Interviewer: A tyrosine near the start of the target's chain stands out at this site, on a helix that mixes hydrophobic and acidic side chains. The target is the NIF system FeS cluster assembly NifU N-terminal domain-containing protein.

Its sequence is: MNDIYQELIMEHARNPRNVGVIRGAKKILAKNPFCGDEAEIYLKIKNNKVIDIKYQIQGCILSRASLSIFSEYIKGKSTSAVSKIKDEDIFKMIGGTPSPSRQKCVLFGCEAIHANLDTWPKKNPSTRLMTRRSQK

The starting design, a 72-residue minibinder, is: HPEEDAILRLLRRRVARAPRRLRREYLAKIREIGRSSGGRRERGRQNRVNNLESLFRQFRREMEEVRRQHAQ

In silico complex, binder last:
């Protein structure tokens, strides 16, 4: 593995980004059935953009680093852009394709996000009260 | 691109902790790589990643020199 990718993985394992919860947000549950890694992921989506992401994870170094890196990248991106991120793009973030047994460690969090973006409830304009602007 | 973004963020974090001279020098070099006109050609993204990797190695060597000087 290239020296910079080893450093990237260790940085995100030691100092993970976006760890936490978002109150009132839908909880996305992610599980790696092969090793038992699991995560709870919270998204805040406004106008088809991921404006916030938090998660809690119990997993190996690679799982923790991968989700941390991915969360940093998708924050601020449109849901369409996030849905277009492919497995190979995610593998490149960590320096290349892992062994088959480790691929789910890298992918299970982003797969859960992708699955939920396809069915993400959109805000229904008819459920919003019309705001009256006060004069001045 | 995700790969380039992740590397760029890492390098900026490491450079931000450097002594002032190295920090200013390397932040400028990072900006130059991001502005490269080669980045719009067919392999520009890979070239930027390769340049950032090379810059990271160069930065690490200079930081090792700084630490060695302070150790003795």
């Amino acid at each position: 593995m290239n020296d910079i990718y080893q450093e990237l993985i260790m940085e995100h394992a030691r100092n993970p980004r976006n760890v936490g919860v978002i109150r009132g947000a839908k909880k996305i549950l992610a599980k790696n059935p092969f090793c038992g890694d699991e995560a709870e992921i919270y998204l805040k989506i406004k106008n088809n953009k991921v404006i916030d992401i938090k998660y809690q994870i119990q997993g190996c170094i690679l799982s923790r680093a991968s989700l941390s890196i991915f969360s940093e990248y998708i924050k601020g991106k449109s849901t369409s852009a996030v849905s277009k991120i492919k497995d190979e793009d995610i593998f490149k973030m960590i320096g290349g394709t892992p062994s088959p047994s480790r691929q789910k460690c890298v992918l299970f969090g982003c797969e859960a996000i992708h699955a939920n973006l396809d069915t993400w409830p959109k805000k229904n304009p008819s459920t919003r009260l019309m705001t009256r602007r006060s004069q001045k | 691109h995700p790969e380039e973004d992740a590397i760029l963020r890492l390098l900026r974090r490491r450079v931000a902790r450097a002594p002032r001279r190295l920090r200013r020098e390397y932040l400028a070099k990072i900006r130059e790589i991001g502005r490269s006109s080669g980045g719009r050609r067919e392999r520009g993204r890979q070239n930027r990643v390769n340049n950032l990797e090379s810059l990271f190695r160069q930065f690490r060597r200079e930081m090792e020199e700084v630490r060695r000087q302070h150790a003795q």

What kind of evidence do we have?

Designer: All structures and binding outcomes here come from evaluating computer-built interfaces, and none is measured. Each mutant of the binder is compared with the baseline, the best design so far.

Interviewer: In binder helix 1, E3 hydrogen-bonds to target Y5 and touches K92, while A6 rests on target L8. How does E3Q with A6L stack up?

Designer: Behind the baseline in predicted binding. Q3 keeps those contacts and adds a bond to the K92 backbone, and L6 reaches target I69 and M93, but binder D5 leaves target Y73. Leucine may be too bulky here, though neither substitution is isolated.

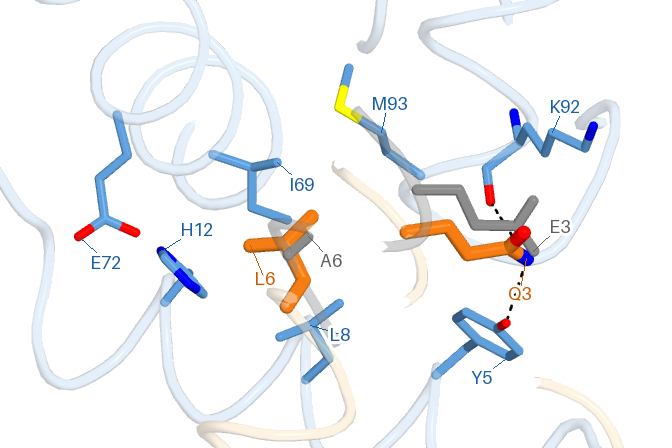
E3Q and A6L near target Y5, L8, I69, K92 and M93, with old side chains gray, new ones orange and target residues blue. Throughout, dashed lines are the polar contacts of just the one model drawn; only those that persist from model to model count as bonds in the text.

Interviewer: Binder R9 forms a salt bridge with target E72, and L52, in helix 3, grazes target I4. Would R9F with L52Y raise or lower binding?

Designer: Lower it sharply, the prediction says. No reliable pose emerges, so contacts cannot explain why. Perhaps one of the rings does not fit.

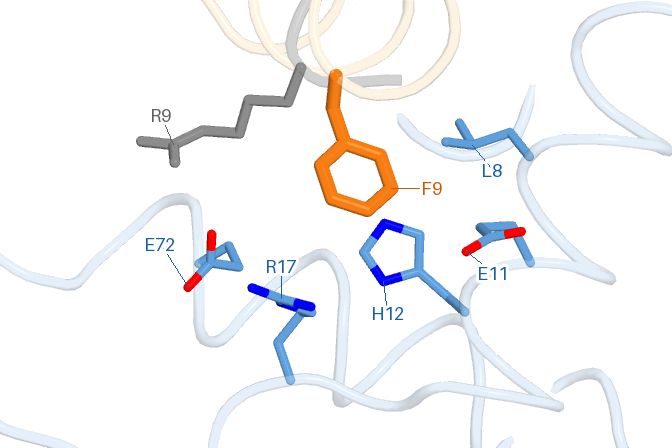
R9F beside target H12, R17 and E72.

Interviewer: Binder L10 lies against target E7, L8 and E11, V49 brushes target Y5, and N47 has no stable partner. Do L10F, V49I and N47R, together with E3Q at the Y5 contact, compromise recognition?

Designer: No, predicted recognition improves, and all four enter the baseline. F10 adds target I4 to leucine's contacts, Q3 keeps the Y5 hydrogen bond, and R47 and I49 stay peripheral. The broader ring may cover the target helix better, but the credit belongs to the group.

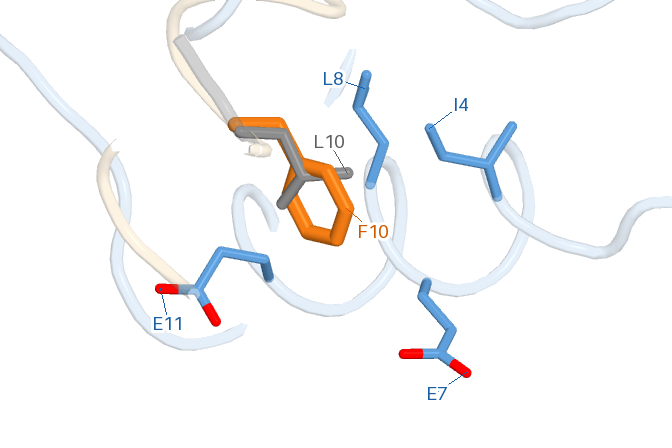
L10F against target I4, E7, L8 and E11.

Interviewer: Binder I7 sits against target Y5, and R57 skims target N2. Should I7Y with R57Y bind worse than the baseline?

Designer: Yes, far worse by prediction, and there is no trustworthy pose to inspect. Position 7 faces the target helix closely, so tyrosine could crowd it.

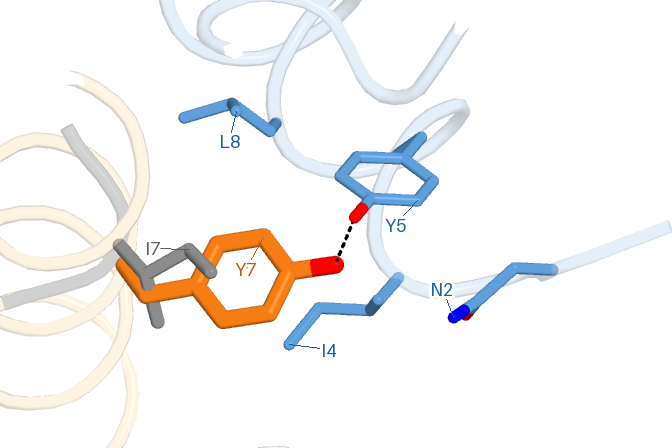
I7Y near target I4, Y5 and L8.

Interviewer: Binder E53 hydrogen-bonds to target Y5. Say we introduce E53F, plus R57Q beside target N2. Gain, loss or no real change?

Designer: A predicted loss. F53 contacts target M1, I4 and Y5, while Q57 just reaches target D3. Phenylalanine cannot accept the hydrogen bond as glutamate does, and the extra packing apparently fails to compensate.

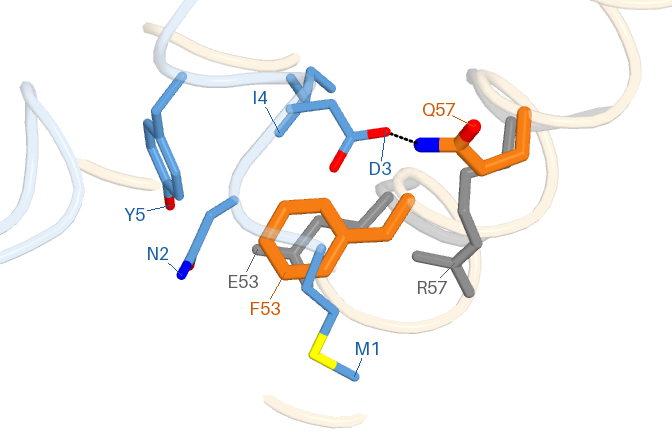
E53F and R57Q near target M1, D3, I4 and Y5.

Interviewer: Binder F10 covers target I4, E7, L8 and E11, and S54 makes no lasting contact. With F10Y and S54I, would the binder hold on more firmly?

Designer: No, less firmly, as modelled. Y10 keeps the packing and hydrogen-bonds to E7, while the salt bridge to target E11 passes from binder R14 to R13. The hydroxyl may cost more to bury than its bond repays, although S54I could also matter.

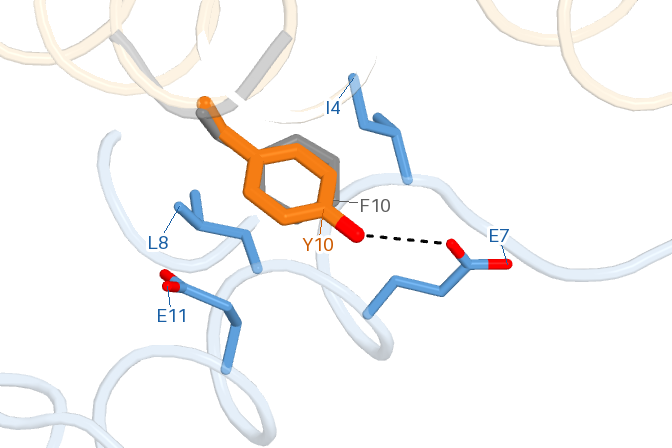
F10Y against target I4, E7, L8 and E11.

Interviewer: Binder I7 touches target Y5, and F56 leans on target I4 and E7. Does I7M with F56R compromise recognition?

Designer: Yes, predicted recognition suffers badly, and the binder cannot be placed with confidence. Arginine might seem suited to E7, but losing the ring over I4 is one plausible cost, and a more flexible residue at position 7 is another.

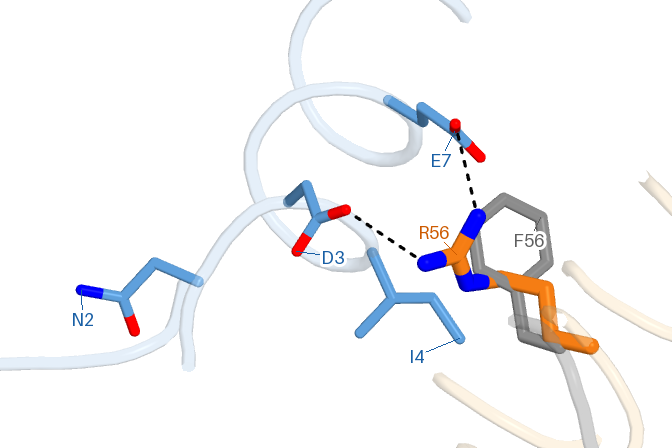
F56R near target D3, I4 and E7.

Interviewer: Binder R13 pairs with target E72 and lies against target R17, while binder R14 bridges target E7 and E11. Should R13I and R14N, with the peripheral S54Q and R57N, bind worse?

Designer: Yes, it is expected to bind worse. I13 only grazes target R17, N14 has no regular partner, and the other two stay peripheral. Losing salt bridges to these glutamates is the likely cause.

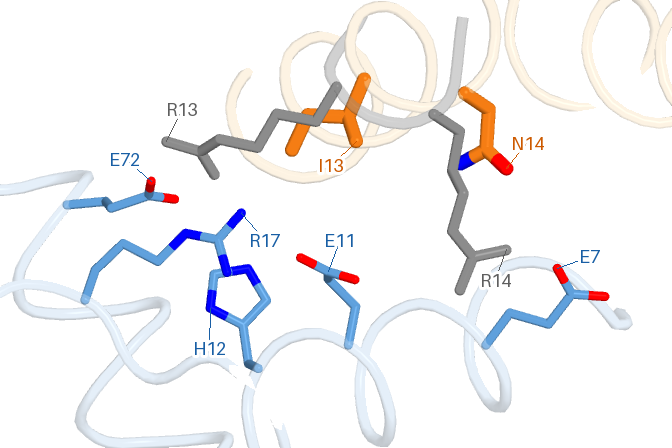
R13I and R14N near target E7, E11, R17 and E72.

Interviewer: Neither L8 nor L11 of the binder consistently touches the target. Say we make L8A and L11F. Gain, loss or no real change?

Designer: A computed gain, and both are carried forward. Neither new residue makes steady contact, but binder I7 now meets target I4, and R60 rests against target E7. The helices may settle differently, though the contacts offer no direct explanation.

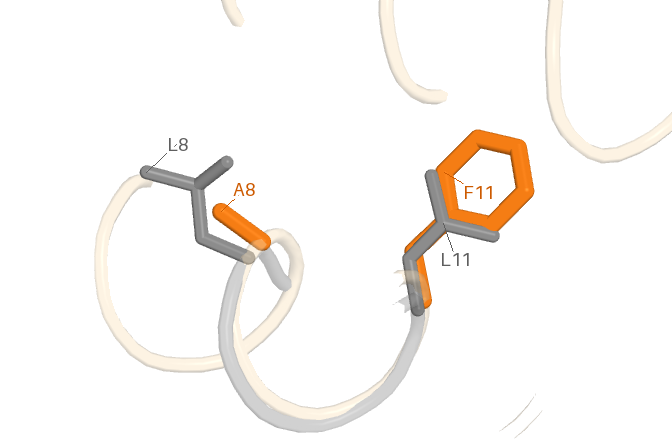
L8A and L11F on the binder, with no target residue close enough to draw.

Interviewer: Binder Q3 bonds to target Y5 and touches K92, and F10 spans target I4, E7, L8 and E11. Would Q3L with F10L grip more firmly?

Designer: No, the predicted grip is much weaker, with no dependable pose. The starting design does dock with leucine at position 10, so removing the polar group at position 3 probably contributes.

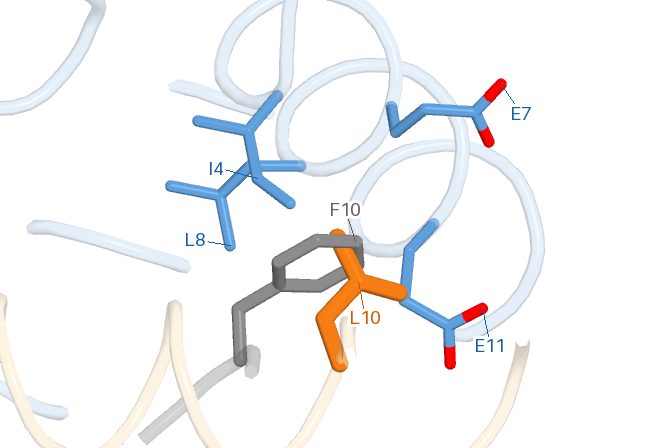
F10L beside target I4, E7, L8 and E11.

Interviewer: Binder A6 now only skims target L8, I69 and M93, and R60 forms salt bridges with target D3 and E7. How does A6V with R60Q stack up?

Designer: Ahead in predicted binding, so this becomes the baseline. V6 nestles among target L8, I69, Y73 and M93. Q60 trades the salt bridges for contact with target M1 and a bond to the N2 backbone, and binder F11 reaches target I4. Valine plausibly fills the hydrophobic patch without leucine's bulk, though either substitution could drive the gain.

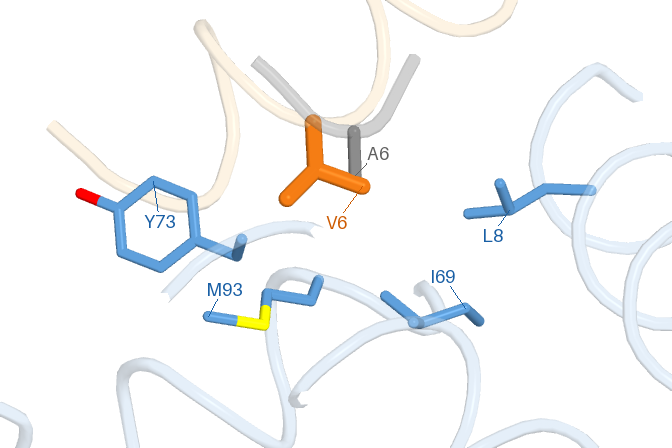
A6V among target L8, I69, Y73 and M93.

Interviewer: Binder P2 touches target Y73, D89 and M93. Binder R14 and R17 both pair with target E11, R14 also with E7, and E53 bonds to target Y5. Would P2L, R14Q, R17W and E53A raise or lower binding?

Designer: Lower it greatly, by prediction. L2 adds target I85, but Q14, W17 and A53 make little or no contact. The lost salt bridges and hydrogen bond probably outweigh the added packing.

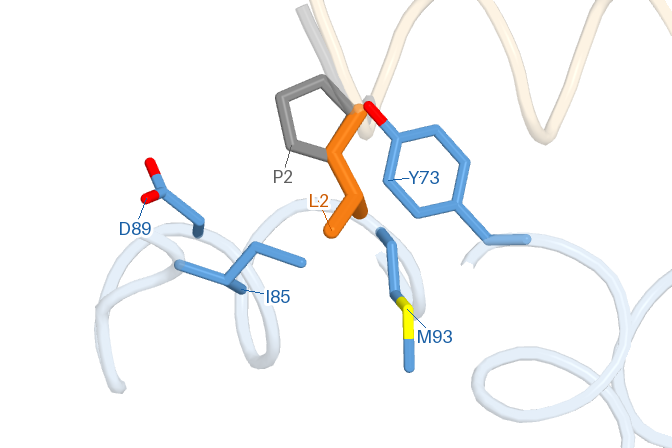
P2L near target Y73, I85, D89 and M93.

Interviewer: Binder P2 rests on that same patch, Q3 and E53 both bond to target Y5, and N50 has no fixed partner. Do P2E, Q3L, N50E and E53R compromise recognition?

Designer: Yes, severely in the model. E2 and R53 form salt bridges with target K77 and D3 respectively, but both Y5 hydrogen bonds vanish, and binder V6 leaves target L8 and I69. New charge pairs at the rim seem a poor trade for those central contacts.

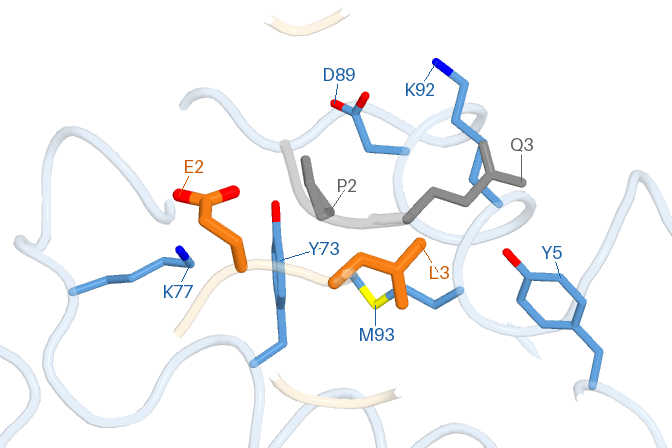
Q3L and P2E near target Y5, Y73, K77, K92 and M93.

Interviewer: Binder D5 lies against target Y73, and R9 touches target E72 and bonds to its backbone. Should D5Q with R9V bind worse?

Designer: No, predicted binding is about the same, and the baseline stays. Q5 still meets Y73, while V9 loses touch with the target. That suggests R9's contacts are dispensable, and that the earlier R9F and L52Y mutant suffers more from what it adds.

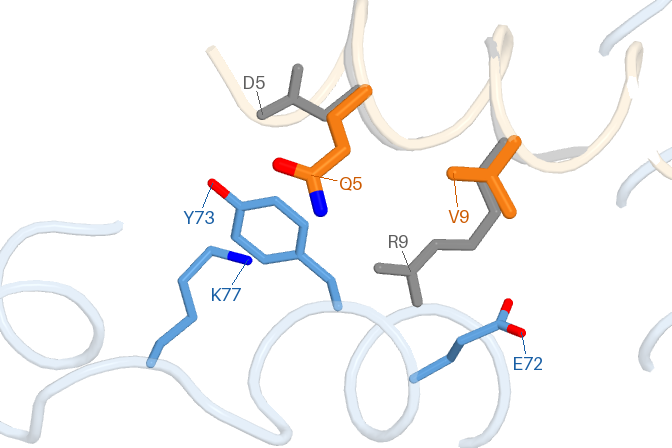
D5Q and R9V near target E72, Y73 and K77.

Interviewer: Binder Q3 bonds to target Y5, and F11 contacts target I4. Say we introduce Q3M and F11I. Gain, loss or no real change?

Designer: A large predicted loss. M3 lies against target Y5 and K92 without the hydrogen bond, and I11 still touches I4. Every mutant so far with a nonpolar residue at position 3 fares badly, which implicates that bond, although each carries other substitutions.

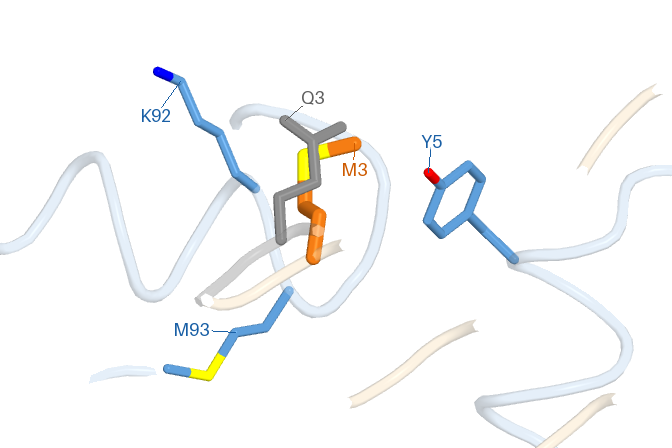
Q3M near target Y5, K92 and M93.

Interviewer: With binder F11 on target I4 and R14 bridging target E7 and E11, would F11H plus R14I hold on more firmly?

Designer: No, far less firmly, as computed. Neither new residue keeps a stable contact. Giving up hydrophobic cover and charge pairing together probably accounts for it.

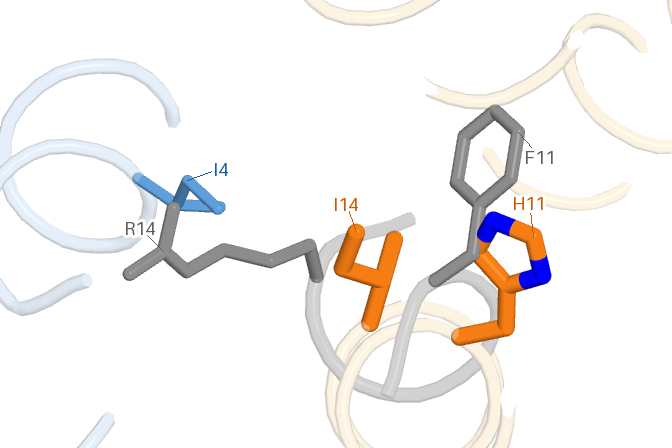
R14I and F11H with target I4, the old binder laid onto the new pose.

Interviewer: Binder R13 pairs with target E72 but sits near the like charge of target R17, and E53 bonds to target Y5. How does R13Y with E53L stack up?

Designer: Behind the baseline, by prediction. Y13 hydrogen-bonds to target E11, but the E72 salt bridge goes, as does binder R14's bridge to E11, and L53 only brushes target I4 and Y5. Relieving the repulsion apparently does not repay those losses.

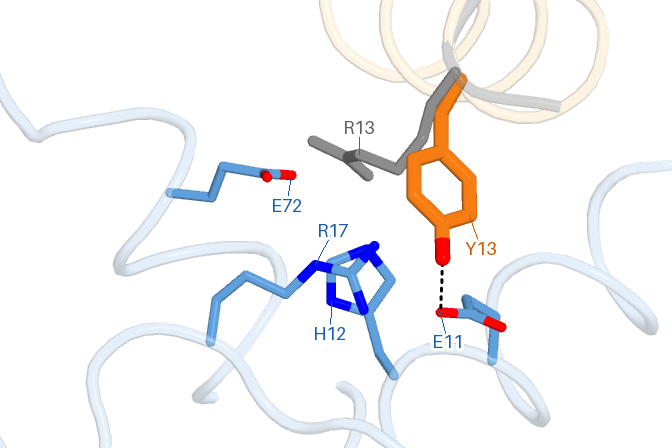
R13Y near target E11, H12, R17 and E72.

Interviewer: Which design comes out best overall?

Designer: The one carrying E3Q, A6V, L8A, L10F, L11F, N47R, V49I and R60Q. It is predicted to bind far better than the start, with a confidently modelled interface.

Its sequence is: HPQEDVIARFFRRRVARAPRRLRREYLAKIREIGRSSGGRRERGRQRRINNLESLFRQFQREMEEVRRQHAQ

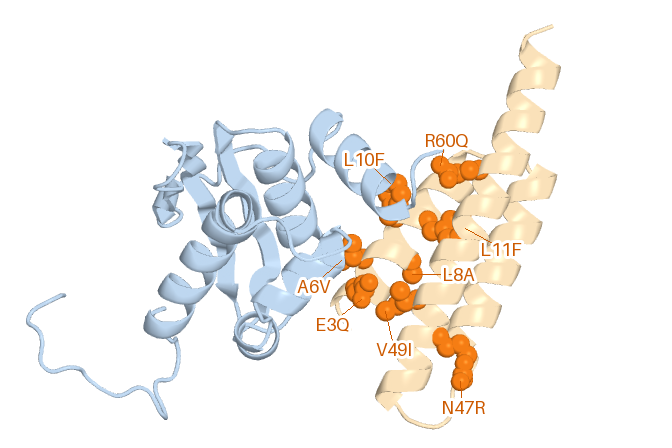
The whole final complex, with the target pale blue, the binder pale orange and side chains that differ from the start as orange spheres.

Interviewer: So what does this target want from a binder?

Designer: Since the substitutions come in groups, each position's role is an inference. The predictions favor hydrogen-bonding partners for target Y5 from both binder helices, here Q3 and E53. They also favor hydrophobic side chains of fitting size: P2 and a compact V6 at target Y73 and M93, and I7 with aromatic F10, F11 and F56 around target I4. Binder R13 and R14 suit target glutamates E7, E11 and E72, and a neutral Q60 can engage the start of the target's chain. Binder positions 5 and 9 look more forgiving.

The predictions disfavor nonpolar residues at binder positions 3 and 53, leucine at 6, tyrosine at 7 or 10, arginine at 56, and removing the charges at 13 and 14. Added contacts are not enough when they come at the expense of the Y5 hydrogen bonds.